User: What surface of phosphoglycolate phosphatase from Bacillota does this nanobody cover?

Target: MSKYKGIIFDLDGTLLDTLSDLANSVNEALESYSYPTHAKDAYRLKIGRGFRNLIEQSMPENTDPAIIDAGLQRFLAAYSENYNKETKPYEGIVSLLTALQQKGIALAVNSNKRDDYTHNLLRQLLPELDFIAVYGERHDVAKKPDPQAALKIAGLMKLEPQEIVYIGDSKTDMVTAHNAGMDSIGVLWGFRDEAELKQYHATYLVKRPQEIYDIIFPESE

Starting nanobody: QVQLVESGGGLVQPGGSLRLSCAASGFTFSRKAMGWFRQDPGKEREFVAALNSDGSNAAYADSVKGRFTISRDNAKNTLYLQMNNPKPEDTAVYYCARGLTQAGDKREYAYDYWGQGTQVTVSS

Modelled complex:
């Protein structure tokens, strides 16, 4: 019997490989200012705290806040055309989510990605999945690592936090889980490394999506 | 095949009432939030009301609050909009929409399937 009856997932770097489309869109904005661009892999450390933070982390040090705001608008213009070009579920994610849903596990998403893009990507790339709730970044809910969205999701699931596991690829997710009173799974295929996830006390670490299923439904007790 | 079929539209006088229905099929109705939206020609689609999958936590646009009531019958797979005291500005095509999740939302992007719409005309 599973201890966990609900799962909350991060989106970028956990369910969906969004790195290329984000990187290309930020680099388009940087090029429009003749600012230095970055290699795709450099963006793994910049993603996770919202789009404005992503732009600020990508622009030269001490860039005027007004330029950051304008750059954000140029990024959004580029990303509105690019967001689903190379973005795909990680290998094994669709099979995992399908199996969990068939076994009655409640599924939800909590992301610092802007709420409209979060919803659009899930609709387009995971249309067969029945998520209880989806929270991206929006004005009426605090961003991670604040646990507000995670706790609202727990209420919608009608589950206690200890019956829910929080799954993500970064320290932000591990801290969110802690703040919500939930166990966590750090995934090693995402943007951040094993050392970070251990430092922030991931309850479990997994290398492939199937290992999540095995945590939820361990072999006979 | 997800299908949403609106009915009950038509001509109504100001101060009267009208009840819209949305018959749903092709999915587990009780697992999805539902919403009503409306659109005038040449304008963007506008939120009217939303309801959680279990019938709780109704939300309304300010322009209709106190006059319109959203409800659902999960046994009949039907969503309703009771329109009391309609005004000429309520004239529009009304669309039923299925939420992506179990929580109602005022945001159009939170909905993944849409009906064909039903015309409501409030005489001036």
């Amino acid at each position: 019997m599973s201890k966990y009856k609900g799962i909350i997932f991060d989106l970028d770097g956990t369910l969906l490989d969004t790195l290329s489309d984000l990187a290309n869109s930020v680099n388009e904005a940087l090029e429009s200012y003749s600012y230095p661009t970055h290699a795709k892999d450099a963006y793994r450390l910049k993603i996770g705290r919202g789009f404005r933070n992503l732009i600020e982390q990508s622009m030269p040090e001490n860039t005027d806040p007004a330029i950051i705001d304008a750059g954000l608008q140029r990024f959004l213009a580029a990303y509105s055309e690019n967001y689903n070009k190379e973005t795909k579920p990680y290998e094994g994610i669709v099979s995992l989510l399908t199996a969990l849903q068939q076994k009655g596990i409640a599924l939800a998403v909590n992301s610092n990605k802007r709420d409209d893009y979060t919803h659009n990507l899930l609709r387009q790339l995971l249309p067969e999945l029945d998520f209880i709730a989806v929270y991206g970044e929006r004005h009426d809910v605090a961003k991670k690592p604040d646990p507000q969205a995670a706790l609202k999701i727990a209420g919608l699931m009608k589950l206690e936090p200890q019956e829910i596991v929080y799954i993500g690829d970064s320290k932000t997710d591990m801290v969110t889980a802690h703040n919500a009173g939930m166990d966590s799974i750090g995934v090693l295929w995402g943007f951040r490394d094993e050392a970070e996830l251990k430092q922030y006390h991931a309850t479990y670490l997994v290398k492939r999506p199937q290992e999540i299923y095995d945590i939820i439904f361990p072999e006979s007790e | 095949q997800v299908q949403l079929v609106e009915s009950g539209g038509g001509l109504v006088q100001p101060g009267g009432s009208l009840r819209l229905s949305c018959a749903a099929s092709g999915f587990t109705f009780s697992r999805k939030a539902m919403g009503w939206f409306r659109q005038d020609p040449g304008k963007e689609r506008e939120f009217v009301a939303a309801l959680n999958s279990d019938g709780s936590n109704a939300a309304y646009a300010d322009s209709v609050k106190g006059r319109f009531t959203i409800s659902r019958d999960n046994a009949k797979n039907t969503l309703y909009l009771q329109m009391n005291n309609p005004k000429p500005e309520d004239t529009a095509v009304y669309y039923c929409a299925r939420g992506l999740t179990q929580a109602g939302d005022k945001r159009e992007y939170a909905y993944d399937y849409w009906g064909q719409g039903t015309q409501v005309t409030v005489s001036s």

Model: Its CDR3 lies across a target helix carrying D115, H119 and R123, and the neighboring hydrophobic stretch from F131 to V134. Around them, target D130, R138, D140 and K158 form salt bridges with the binder. Numbering is sequential along each chain, with no antibody scheme. All structures and binding effects here are computed, not measured.

User: What does N52→W + A110→L do? Binder N52 in CDR2 grazes target L156, and A110 in CDR3 grazes target H119.

Model: The pair is predicted to be very damaging, so the starting design stays. No reliable binding pose emerges. The larger side chains may not fit, but neither can be blamed individually.

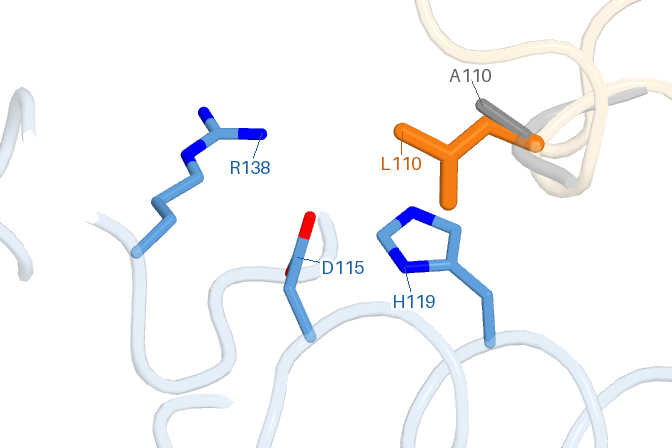
A110→L is overlaid on the earlier pose near target D115, H119 and R138, with the old side chain gray, the new one orange and target residues blue. The close-ups each come from a single predicted structure, whose polar contacts are dashed; the description keeps to bonds found in a majority of the models.

User: And R107→Y in CDR3? The arginine forms a salt bridge with target D140 and lies against target R138.

Model: The modelled interaction gets stronger, making this the best design so far, on which further mutations build. Tyrosine gives up the salt bridge but still rests against R138. Removing the repulsion between neighboring positive charges probably outweighs that loss.

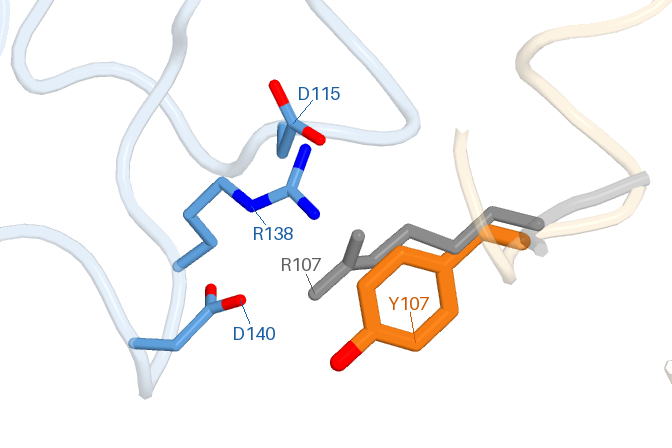
R107→Y is shown with target D115, R138 and D140.

User: What about N52→K, at that light contact with target L156?

Model: Predicted binding becomes much weaker, and N52 is kept. The nanobody has no dependable placement. Both replacements here are larger than asparagine, so space may be limited, though the contacts don't establish a cause.

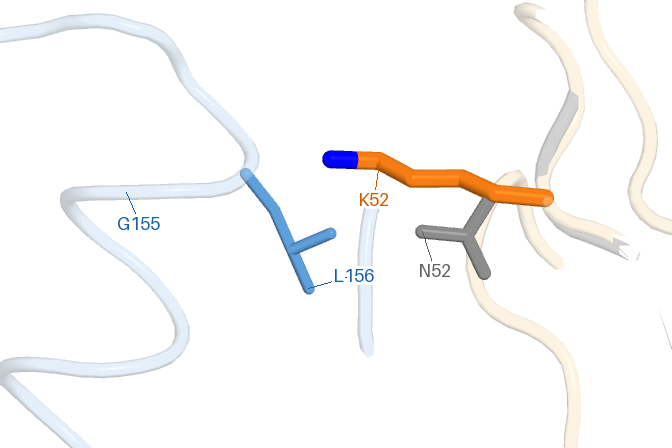
N52→K is overlaid on the earlier pose beside target G155 and L156.

User: Binder D105 in CDR3 pairs with target R138 but sits near the like-charged target D115. How does D105→K fare?

Model: It is predicted to be severely damaging and is dropped. There is no trustworthy pose to inspect, but reversing the charge plausibly turns attraction to R138 into repulsion.

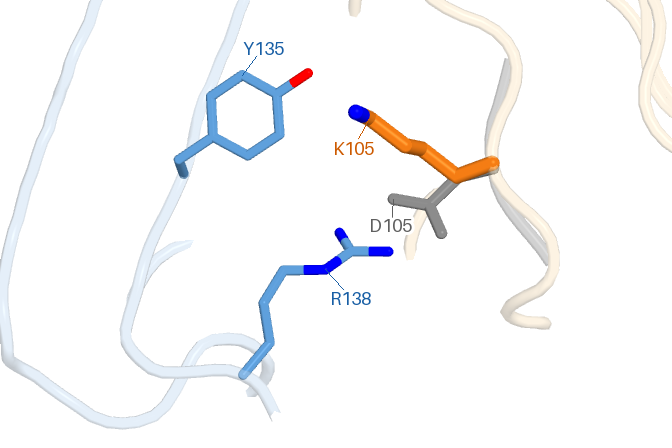
D105→K is overlaid on the earlier pose near target Y135 and R138.

User: What happens with L100→F? In the best design so far, this CDR3 leucine rests on target H119 and R123.

Model: This mutation is predicted to be advantageous and is carried forward with Y107. Phenylalanine keeps the R123 contact and trades H119 for target L122, F131 and V134. The broad ring seems to fill the hydrophobic space between helix and strand better.

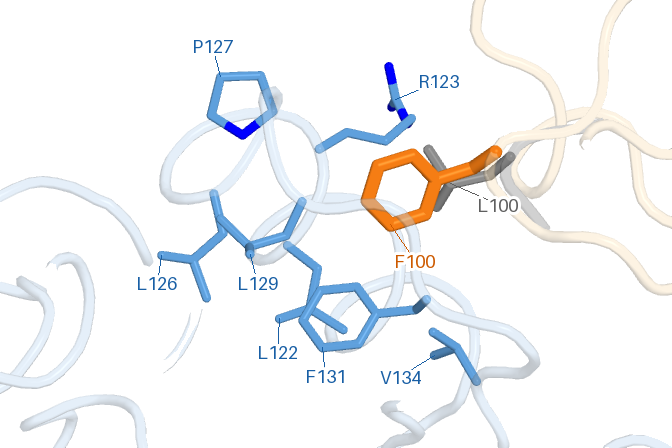
L100→F is shown among target L122, R123, F131 and V134.

User: And D105→L, replacing the aspartate that lies near target D115 and pairs with R138?

Model: The modelled interaction gets weaker, so D105 stays. Leucine only brushes target H119 and R138, and binder A103 loses its contact with target L156. The salt bridge appears to be worth more than relief from the nearby negative charge.

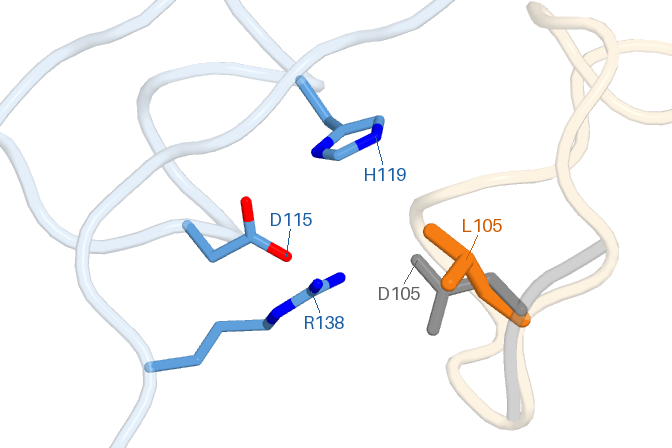
D105→L is shown with target D115, H119 and R138.

User: How about F100→Y + A103→S in CDR3? The phenylalanine contacts target L122, R123, F131 and V134, and the alanine contacts target L156.

Model: Together they strengthen the modelled interaction, joining Y107 in the best design so far. Y100 hydrogen-bonds to the backbone of target L122 and L126 while nestling against L122, R123, P127 and F131. S103 bonds to the backbone of target I132 through both its side chain and its own backbone. Binder Q102 also gains hydrogen bonds to the backbone of target D130 and F131. The new hydroxyls may help seat the loop along the target's main chain, but their contributions can't be separated.

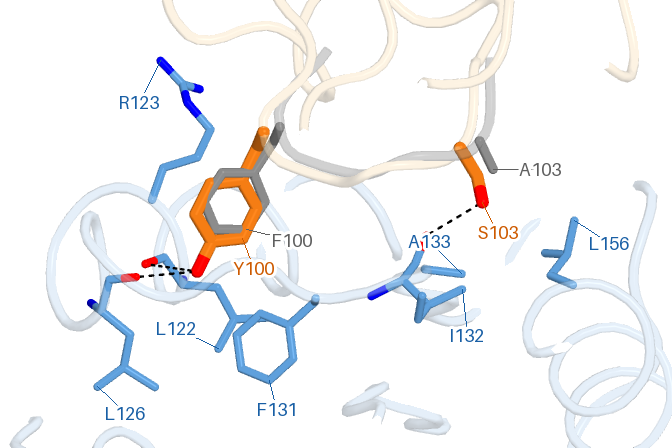
F100→Y + A103→S is shown with target L122, L126, F131, I132 and L156.

User: Binder Y111 in CDR3 makes only glancing contact with target R123. What does Y111→H do?

Model: It is predicted to be very damaging, and Y111 is retained. No convincing pose forms, which so slight a contact doesn't explain. The tyrosine might support the shape of CDR3.

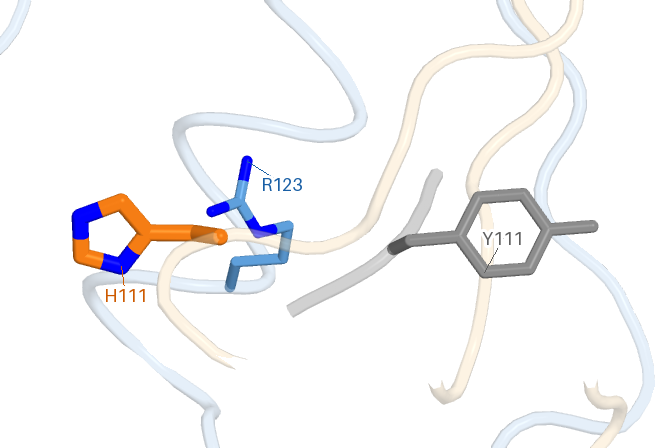
Y111→H is overlaid on the earlier pose next to target R123.

User: What about D54→L + Y107→D? Binder D54 in CDR2 forms a salt bridge with target K158, and Y107 leans on target R138.

Model: The modelled interaction is far weaker, and neither mutation is kept. The binding position becomes uncertain. Losing the salt bridge, losing the ring, or placing an acid near target D115 and D140 could each contribute.

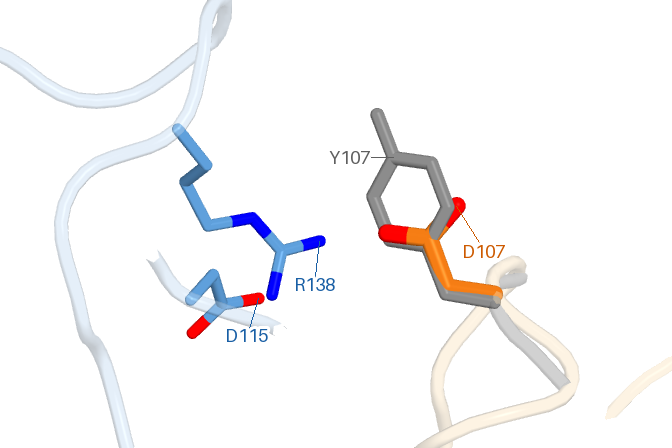
Y107→D is overlaid on the earlier pose near target D115 and R138.

User: And Y100→R? The tyrosine bonds to the backbone of target L122 and L126 and fits against L122, R123, P127 and F131.

Model: Predicted binding weakens sharply, so Y100 stays. Arginine hydrogen-bonds to the backbone of target L122, L126 and L129, but its only packing partner is R123. Binder T101 gains contact with target I132 and S103 with L156, while T101 loses target F131 and Q102 loses its bonds to D130 and F131. Hydrogen bonds apparently can't replace the ring's fit here.

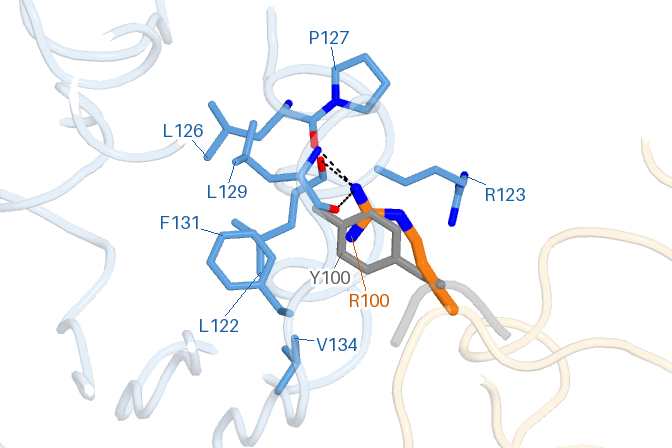
Y100→R is shown among target L122, R123, L126, L129 and F131.

User: What does Y109→D + D112→W do in CDR3? Y109 hydrogen-bonds to target D115, lies against D115, D116 and H119, and bonds to R123 through its own backbone. Binder D112 now just skims R123.

Model: The combination is predicted to be highly damaging and is set aside. It yields no reliable pose. Exchanging a ring for an acid beside target aspartates looks unfavorable, though the bulky tryptophan could also matter.

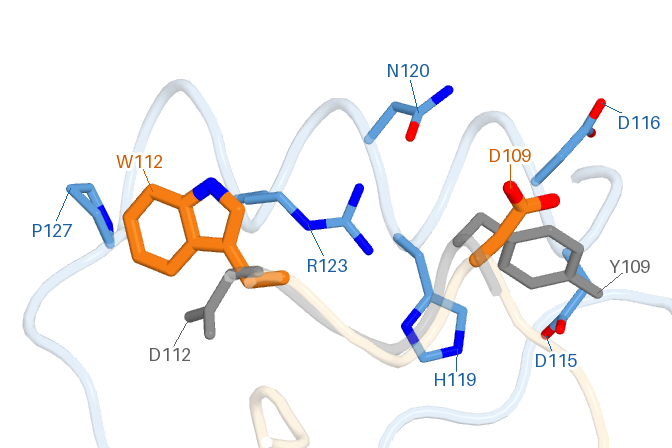
Y109→D + D112→W is shown with target D115, D116, H119 and R123.

User: What about Y109→D alone, at that same site by target D115, D116 and H119?

Model: The modelled interaction again gets much weaker, so this mutation is harmful even without W112, and Y109 stays. Aspartate keeps the backbone bond to target R123 and touches D116, but loses D115 and H119. Lost ring contacts and repulsion from D116 probably outweigh the contacts gained by binder Y100, T101 and S103.

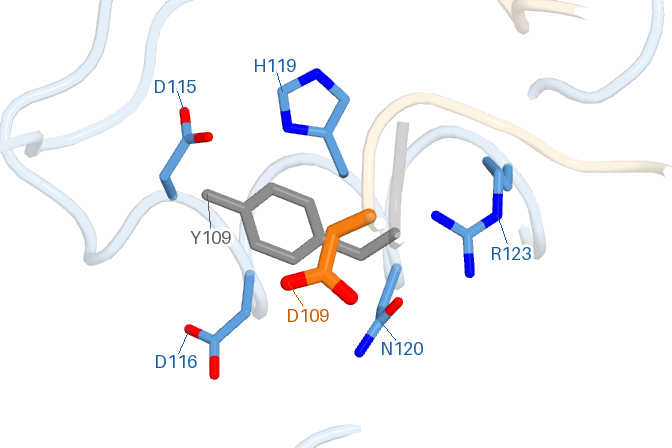
Y109→D is shown with target D115, D116, H119 and R123.

User: How does Y100→M + D112→E fare? The tyrosine sits between target L122, R123, P127 and F131, bonded to nearby backbone, while the aspartate hardly reaches R123.

Model: Binding is predicted to weaken, leaving the best design so far unchanged. E112 settles against target R123, but M100 contacts only H119 and L122, without tyrosine's hydrogen bonds. Binder Q102 and S103 lose bonds to the target backbone, although T101 and S103 gain some packing. The missing ring is a plausible cause, but neither mutation is isolated.

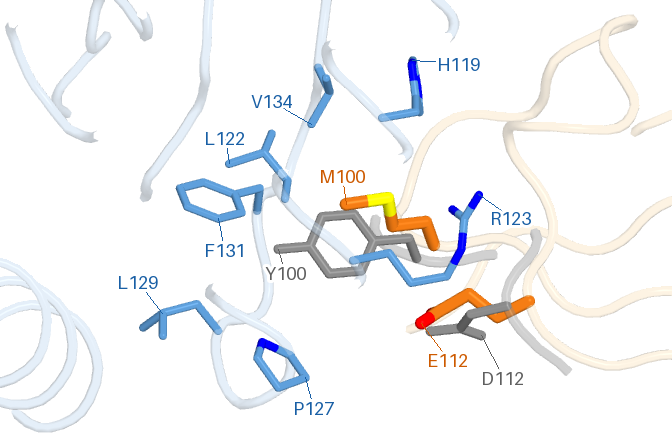
Y100→M + D112→E is shown with target H119, L122, R123 and F131.

User: And Y111→E, where the tyrosine lightly touches target R123?

Model: The modelled interaction gets far weaker, so Y111 remains. Despite the opposite charge nearby, glutamate gives no credible pose. As with histidine, the target contacts don't explain this, and a structural role for tyrosine remains a guess.

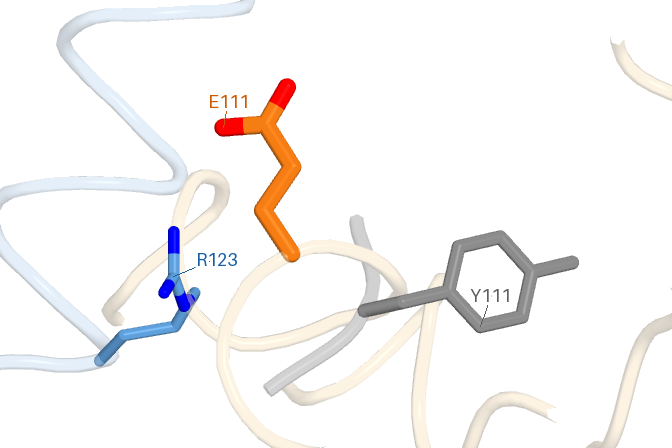
Y111→E is overlaid on the earlier pose beside target R123.

User: What happens with Y100→F + D105→A? The tyrosine's hydroxyl bonds to the backbone of target L122 and L126, and the aspartate pairs with target R138.

Model: This pair is predicted to be very damaging and is not adopted. F100 preserves the ring contacts but lacks those hydrogen bonds, and A105 makes no lasting contact with the target. Both polar losses may matter, in unknown proportions.

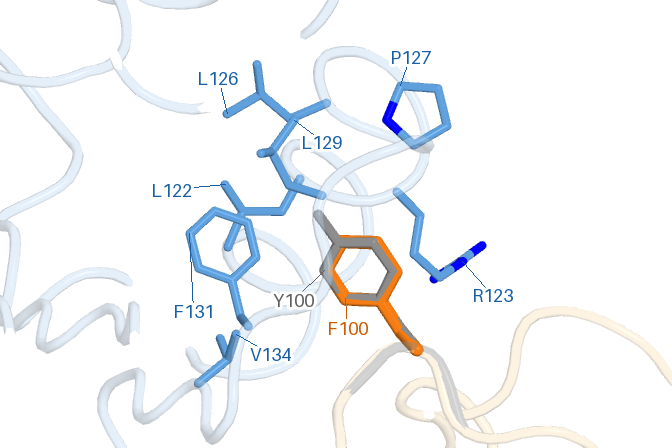
Y100→F is shown among target L122, R123, L126, P127 and F131.

User: What about Y109→K, replacing the ring that lies against target D115, D116 and H119?

Model: A much weaker modelled interaction results, and Y109 is kept. Lysine retains only the backbone bond to target R123 and forms no salt bridge with either aspartate. Binder Y100 also trades target P127 for V134. Since both charges fare poorly at position 109, the site seems to favor tyrosine's shape and hydroxyl.

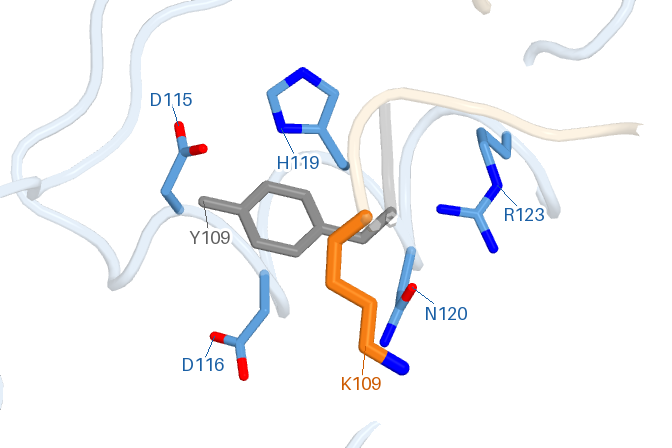
Y109→K is shown with target D115, D116, H119 and R123.

User: Which design is best overall, and what does this target want from a binder?

Model: The best carries L100→Y + A103→S + R107→Y. Its predicted binding is far stronger than the starting design's, and its interface is modelled with confidence.

Final nanobody: QVQLVESGGGLVQPGGSLRLSCAASGFTFSRKAMGWFRQDPGKEREFVAALNSDGSNAAYADSVKGRFTISRDNAKNTLYLQMNNPKPEDTAVYYCARGYTQSGDKYEYAYDYWGQGTQVTVSS

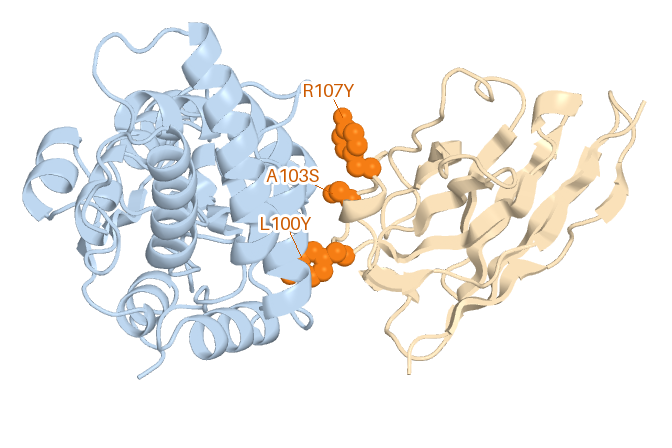
The whole final complex is shown with the target pale blue, the binder pale orange and the side chains that differ from the start as orange spheres.

The predictions favor a CDR3 that combines aromatic packing with hydrogen bonds to the target backbone. Binder position 100 does best with tyrosine, whose ring fits beside target L122 and F131 while its hydroxyl reaches the main chain. Binder T101, Q102 and a small polar S103 follow the target from D130 to V134, though serine's own benefit is not isolated. Tyrosine suits position 109, against target D115, D116 and H119. Target R138 is best met by an acid at 105 and a neutral ring at 107.

At the rim, binder R31 and K32 pair with target D130, and D54 with target K158, although none is mutated alone. The predictions argue against large residues at binder position 52, nonaromatic ones at 100, charges at 109, removing the acid at 105, and replacing Y111, however slight its contact with the target.